Nanobody design against a Bacillus EAL domain-containing protein

The target is an EAL domain-containing protein from Bacillus, with the sequence: KVTRRLRLEQDLPNAIENNELFLLYQPQIDSKAGKVIGAEALIRWQHPELGLISPFEFIPIAEEMAQIISIGKWTLQKACRQLKEWHSAGFSNLKMGI

The starting nanobody, numbered sequentially rather than by an antibody scheme, is: QVQLQESGGGLVQAGGSLRLSCAASGSISSIYLMGWYRQAPGKQRELVAAINDDGSTNYANSVKGRFTISRDNAANTVYLQMNSLKPEDTAVYYCNVLVRLDDEQLGTYWGQGTQVTVSS

The predicted pose of the binder on its target:
């Protein structure tokens, strides 16, 4: 029986190329205006068979397998691109946290 | 979690009109921003129009006066009415939404794109 951790270790190296990683965002709300003023990028892994994998589970694996730099670079590129598109669409004061 | 279904593209002669629609479904609490982007071959994806949850809009300069964005909040659907189409409007048009999910996190989602071709 293949353990869950072994399965994640086998699948993580290709997650970027397979489009299995994506970002969600934690909003930062201006309490007086009730408006979104910032967003913190949150990485997620949608595994095709195992479902949504918690970053608390796969980030330590990425660190052990020396993949955290490539995942971090992917995250930064995606978040910065998204922020630029949000600014162009009228969310000009929105700030992004990585 | 969230799926986007785009429709309304096609081939049209210059001066003609098309109306794009994009319906969002899935685990959505609310939608903050809905918009249309386009990408012509060899070019970067660019904003066409966006509409906020309060109804305010933003348009690319190249489409102002010709295109109108609107949304139907009950149907989670955004529309792009494209009039006076020009050959330079030829591109794949993508729907994009910024949504609040049921757990209060924000997600951004892209449609697969719909081809708009304007012939002279």
């Amino acid at each position: 029986k293949v353990t869950r951790r072994l399965r994640l270790e086998q699948d993580l190296p290709n997650a970027i190329e397979n489009n299995e990683l994506f970002l969600l965002y934690q909003p930062q709300i201006d309490s007086k205006a009730g408006k979104v003023i910032g967003a913190e990028a949150l990485i997620r892994w949608q595994h095709p068979e195992l479902g949504l994998i918690s970053p608390f589970e796969f980030i330590p694996i990425a660190e052990e397998m020396a993949q955290i730099i490539s995942i971090g670079k992917w995250t930064l590129q995606k978040a910065c691109r998204q922020l630029k598109e949000w600014h162009s669409a009228g969310f000009s004061n929105l700030k992004m946290g990585i | 979690q969230v799926q986007l279904q785009e429709s309304g593209g096609g081939l049209v002669q210059a001066g003609g009109s098309l109306r794009l629609s994009c319906a969002a479904s899935g685990s959505i609490s609310s939608i903050y921003l809905m918009g249309w982007y386009r990408q012509a071959p060899g070019k970067q994806r660019e904003l066409v129009a966006a509409i906020n949850d309060d109804g305010s809009t933003n348009y690319a300069n190249s489409v102002k006066g010709r295109f109108t964005i609107s949304r139907d909040n009950a149907a989670n659907t955004v529309y792009l009415q494209m009039n006076s189409l020009k050959p330079e409007d030829t591109a794949v048009y993508y729907c994009n939404v910024l949504v609040r999910l049921d757990d209060e996190q924000l997600g951004t989602y892209w449609g697969q794109g719909t081809q708009v071709t304007v012939s002279s």

All structures and outcomes here are computed rather than measured, with each change in binding reflecting the score a structure prediction model gives that variant's interface.

Step 1 combines L33I, N96S, L106V and T108I, and the result is inferior to the starting design by the score. In the starting binder, L33 of CDR1 rests on target A89 and F91. In CDR3, L106 makes a backbone-to-backbone hydrogen bond with target Y25 and lies against Y25 and P27, T108 touches target Q82, and N96 has no consistent partner. The variant cannot be placed reliably on the target, and no single swap can be blamed. The starting design remains the incumbent, the best so far.

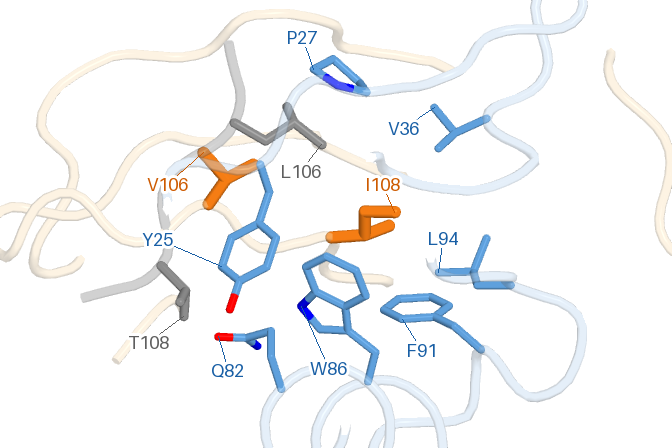
L106V and T108I near target Y25, P27 and Q82, with old side chains in gray, new ones in orange and target residues in blue. Only one of the repeated predictions is pictured each time, with dashes for its possible hydrogen bonds; the text counts only contacts that most of the models share.

Step 2, N58Q in CDR2, is about level with the incumbent by the score. The asparagine hydrogen-bonds to the backbone of target S88 and touches A89. Glutamine, one carbon longer, gives up that bond but reaches G90 as well as A89. The trade appears to be even, and N58 stays.

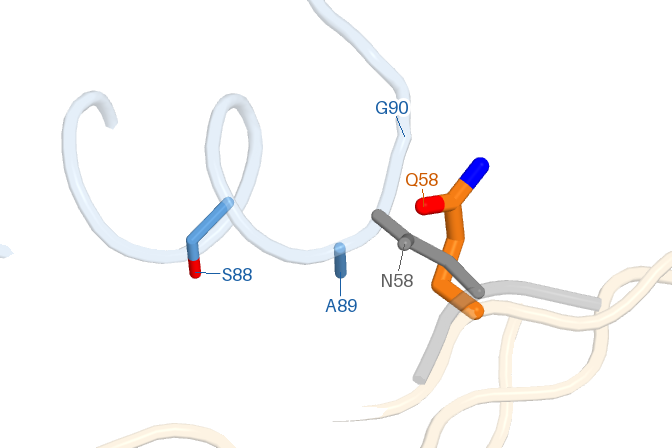
N58Q with target S88, A89 and G90.

Step 3 makes the CDR3 swap L101N, which is inferior by the score. The leucine lies against target L24, a nonpolar strand residue, whereas the asparagine variant has no dependable bound position. A polar amide is probably a poor substitute in a contact between two leucines.

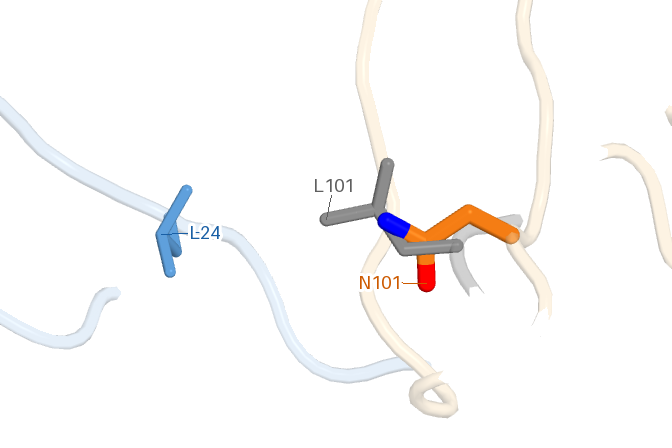
L101N beside target L24.

In step 4, Q105D in CDR3 proves inferior by the score. The glutamine leans on target L42 and hydrogen-bonds to R44. Aspartate could in principle form a salt bridge with that arginine, but the model finds no convincing arrangement for the complex. A short, charged side chain may sit badly among the nearby target leucines.

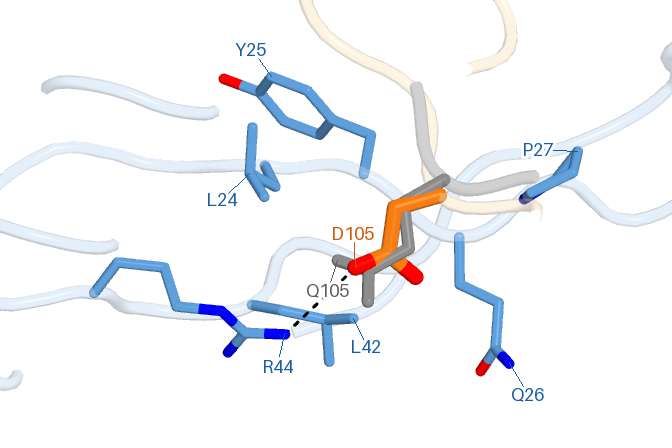
Q105D with target L24, L42 and R44.

Step 5 is N52K in CDR2, and by the score it is superior. The asparagine only grazes target F91. Lysine lies against that ring and hydrogen-bonds to the backbone of target G90, while binder Q105 loses its contact with target L42. Reach is the likely benefit, since lysine offers a hydrocarbon stem to the ring and an amine to the loop backbone. This variant becomes the incumbent.

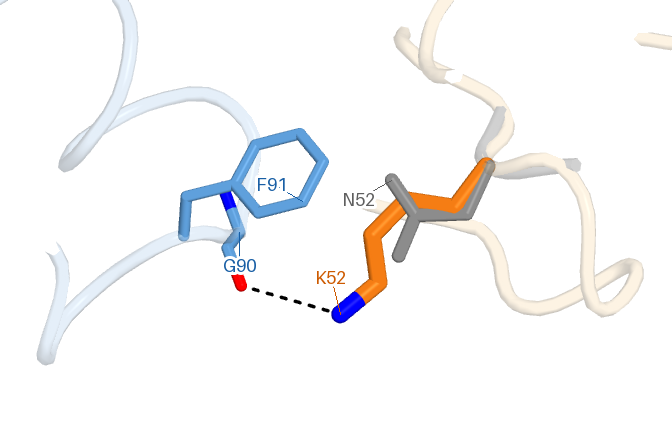
N52K with target G90 and F91.

Step 6, L106I in CDR3, comes out inferior by the score. Isoleucine keeps the backbone hydrogen bond with target Y25 and the contacts with Y25 and P27, and binder Q105 now touches target L24. These contacts do not explain the drop. One possibility is that a side chain branching right next to the backbone fits this site less well.

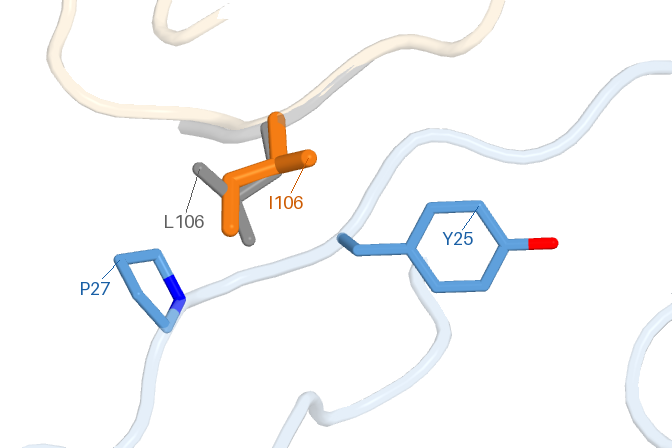
L106I against target Y25 and P27.

With A50E in CDR2, step 7 is far inferior by the score. The alanine sits against target A89 at the end of a helix, and the glutamate variant yields no trustworthy complex. Two methyl groups in contact leave little spare room, so a longer, charged side chain would probably be both crowded and cut off from water.

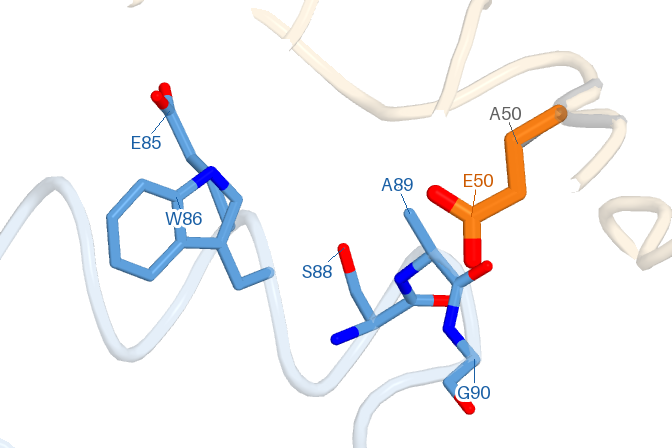
A50E laid onto the earlier design's pose, with target E85, W86, S88, A89 and G90.

Step 8 tries L101I in CDR3, which is inferior by the score. Isoleucine touches target L24 just as leucine does, so the contacts offer no explanation. Together with step 3, this suggests that the position depends on leucine's shape as well as its nonpolar character.

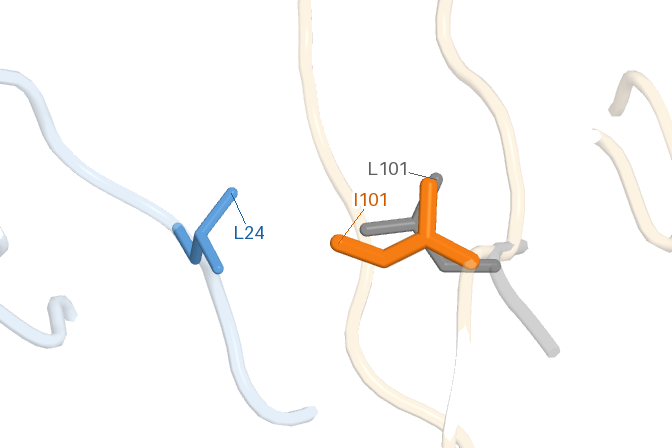
L101I beside target L24.

Step 9, L106M in CDR3, is far superior by the score. Methionine keeps the backbone hydrogen bond with target Y25, still lies against Y25 and P27, and extends to A39 on a target strand. Binder Q105 also picks up target L24. A long, flexible, unbranched side chain seems to settle into this site better than leucine or isoleucine can. The new incumbent carries N52K and L106M.

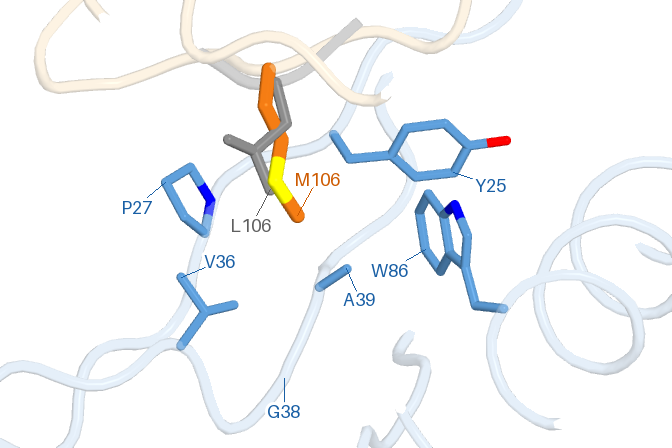
L106M with target Y25, P27 and A39.

Step 10 brings together Y32L in CDR1 and R100F, E104N and Q105L in CDR3, and the set is superior by the score. L32 keeps the tyrosine's contact with target V36 and adds F91. F100 rests on target P27 and V36, where arginine had no consistent partner. N104, like the glutamate before it, only brushes target Y25, Q26 and P27, and it no longer grazes L42. L105 stays against target L24 but cannot make glutamine's hydrogen bond to R44.

Elsewhere, binder N58 gains target G90 and binder M106 loses target A39. Better coverage of nonpolar target surface is a plausible reason for the improvement, though no swap can be credited alone. All four pass into the incumbent.

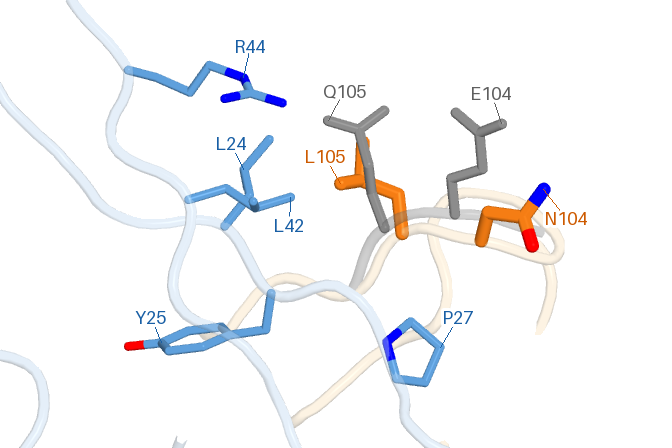
Q105L and E104N with target L24, Y25, P27, L42 and R44.

In step 11, S29Y in CDR1 leaves the score about unchanged. Neither serine nor tyrosine makes a lasting contact with the target, so the larger ring apparently has nothing to work on. The incumbent keeps S29.

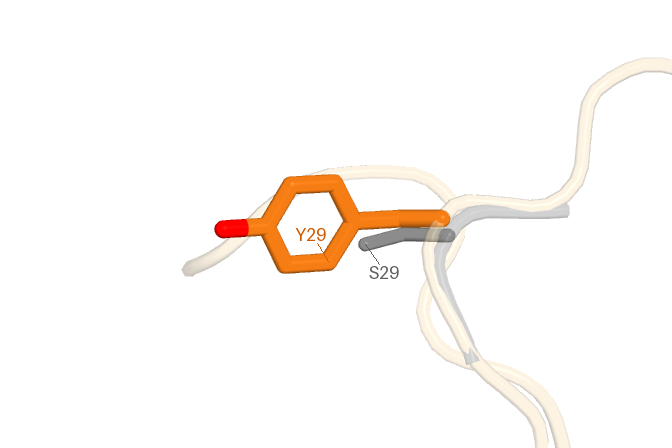
S29Y, with no target residue close enough to be drawn.

Step 12 swaps K52Y in CDR2 and is inferior by the score. In the incumbent, lysine hydrogen-bonds to the backbone of target G90 and touches G90 and F91. Tyrosine bonds to the backbone of both but packs only against F91, and binder N58 gains a bond to the backbone of target A89. However, binder L33 loses both target A89 and F91. The bulky ring may displace that nonpolar contact, at a cost the extra hydrogen bonds do not repay.

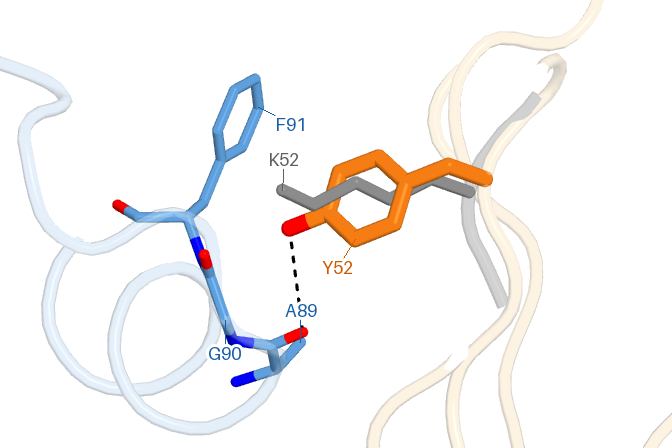
K52Y with target A89, G90 and F91.

Step 13 combines L33T, K52D, L98P and L105N, a set far inferior by the score. In the incumbent, the three leucines cover target A89 and F91 (L33), W86 (L98) and L24 (L105), while K52 holds the G90 and F91 loop. The variant has no reliable placement. Shorter polar side chains probably weaken several nonpolar contacts at once, and proline may distort CDR3, but these effects cannot be separated.

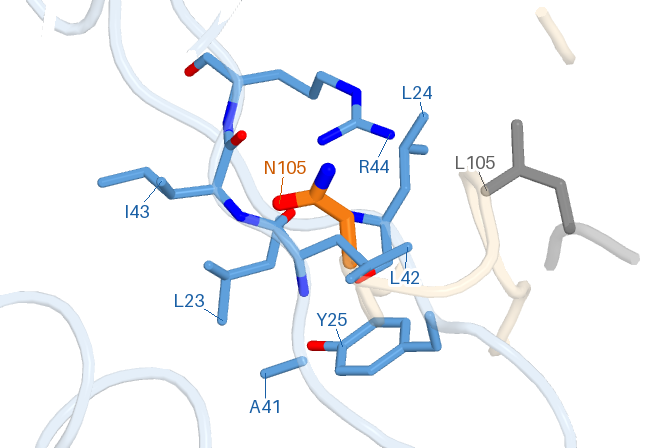
L105N laid onto the earlier design's pose, with target L24, Y25, L42 and R44.

For step 14, N58S in CDR2, the score is roughly the same as the incumbent's. Serine hydrogen-bonds to the backbone of target A89 instead of S88, still touches A89, and loses G90. Binder Y37 also loses its bond to the backbone of target E85, and binder L47 and T108 let go of target A89 and Q82, respectively. It is unclear why these losses cost so little. As in step 2, the position tolerates another polar side chain, and N58 stays.

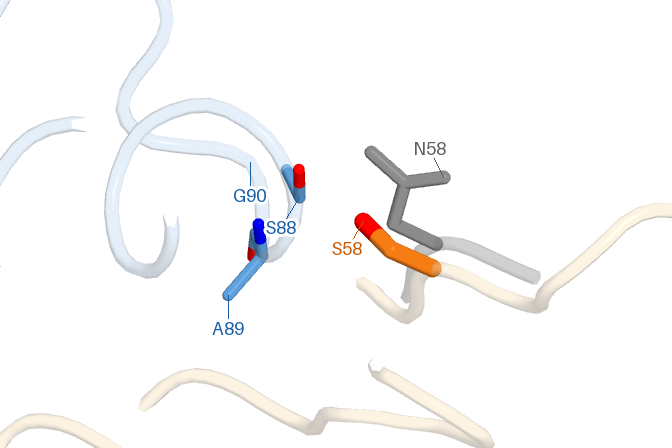
N58S with target S88, A89 and G90.

Step 15, T108P in CDR3, is far inferior by the score. Threonine rests on Q82 in the target helix, and with proline the model cannot settle on a complex. Proline lacks a backbone NH and restricts the chain's geometry, so it may disrupt the stretch that also presents binder M106 and W110.

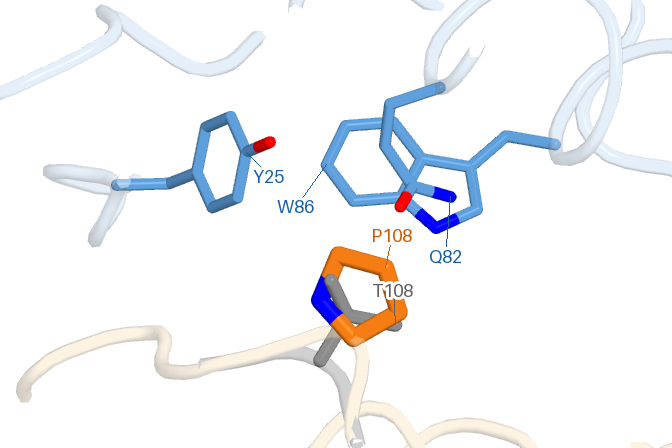
T108P laid onto the earlier design's pose, with target Y25, Q82 and W86.

Step 16 applies L32K, N58L, L105W and T108N, which together are far inferior by the score. K32 keeps target F91 but loses V36. L58 keeps target A89 but loses G90 and the hydrogen bond to the S88 backbone. W105 spreads from target L24 onto Y25, Q26 and L42, and N108 adds a hydrogen bond to its contact with target Q82. A charge near nonpolar surface or an oversized tryptophan could be responsible, but neither is tested alone. Added contacts do not by themselves ensure a better prediction.

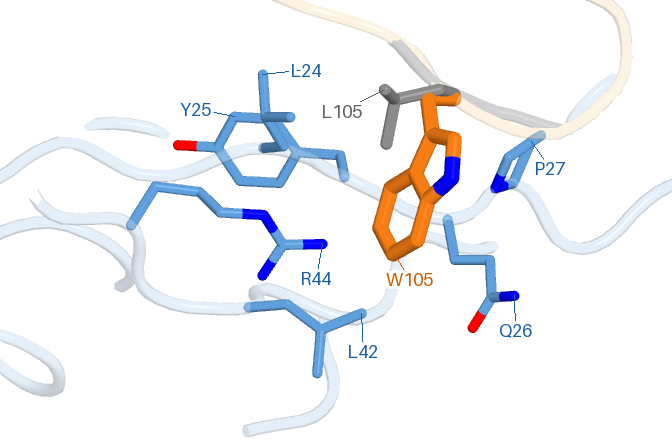
L105W with target L24, Y25, Q26 and L42.

The best design overall is the incumbent from step 10, carrying Y32L, N52K, R100F, E104N, Q105L and L106M. It is far superior to the start by the score, and its interface is predicted with confidence. Its sequence is: QVQLQESGGGLVQAGGSLRLSCAASGSISSILLMGWYRQAPGKQRELVAAIKDDGSTNYANSVKGRFTISRDNAANTVYLQMNSLKPEDTAVYYCNVLVFLDDNLMGTYWGQGTQVTVSS

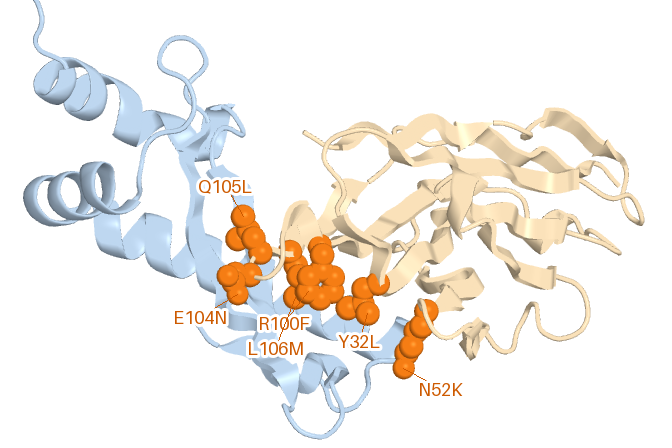
The final complex, with the target in pale blue, the binder in pale orange and side chains that differ from the start as orange spheres.

The predictions favor a binder that covers two patches of this target with well-fitted, mostly nonpolar side chains. On the strand patch, methionine at binder position 106 pairs its backbone with target Y25 and lies against Y25 and P27, giving the largest predicted gain from a single swap. Leucine at 101 suits target L24. Binder L105 on target L24, F100 on P27 and V36, and L32 on V36 and F91 are supported only as a group, along with N104.

On the target helix and the loop after it, the predictions favor a small alanine at binder position 50 against A89, lysine at 52 reaching G90 and F91, and threonine over proline at 108 beside Q82. Binder L33 covers target A89 and F91, and binder L98 covers target W86. The framework contributes too, though none of these positions is varied: L47 rests on target S88 and A89, while Y37, W110 and a salt bridge from R45 hold target E85. R45 also lies near the like charge of target R81.

Binder position 58 accepts asparagine, glutamine or serine, and position 29 makes little difference between serine and tyrosine. The predictions argue against isoleucine at 101 or 106, asparagine at 101, acidic residues at 50 or 105, tyrosine in place of lysine at 52, and proline at 108.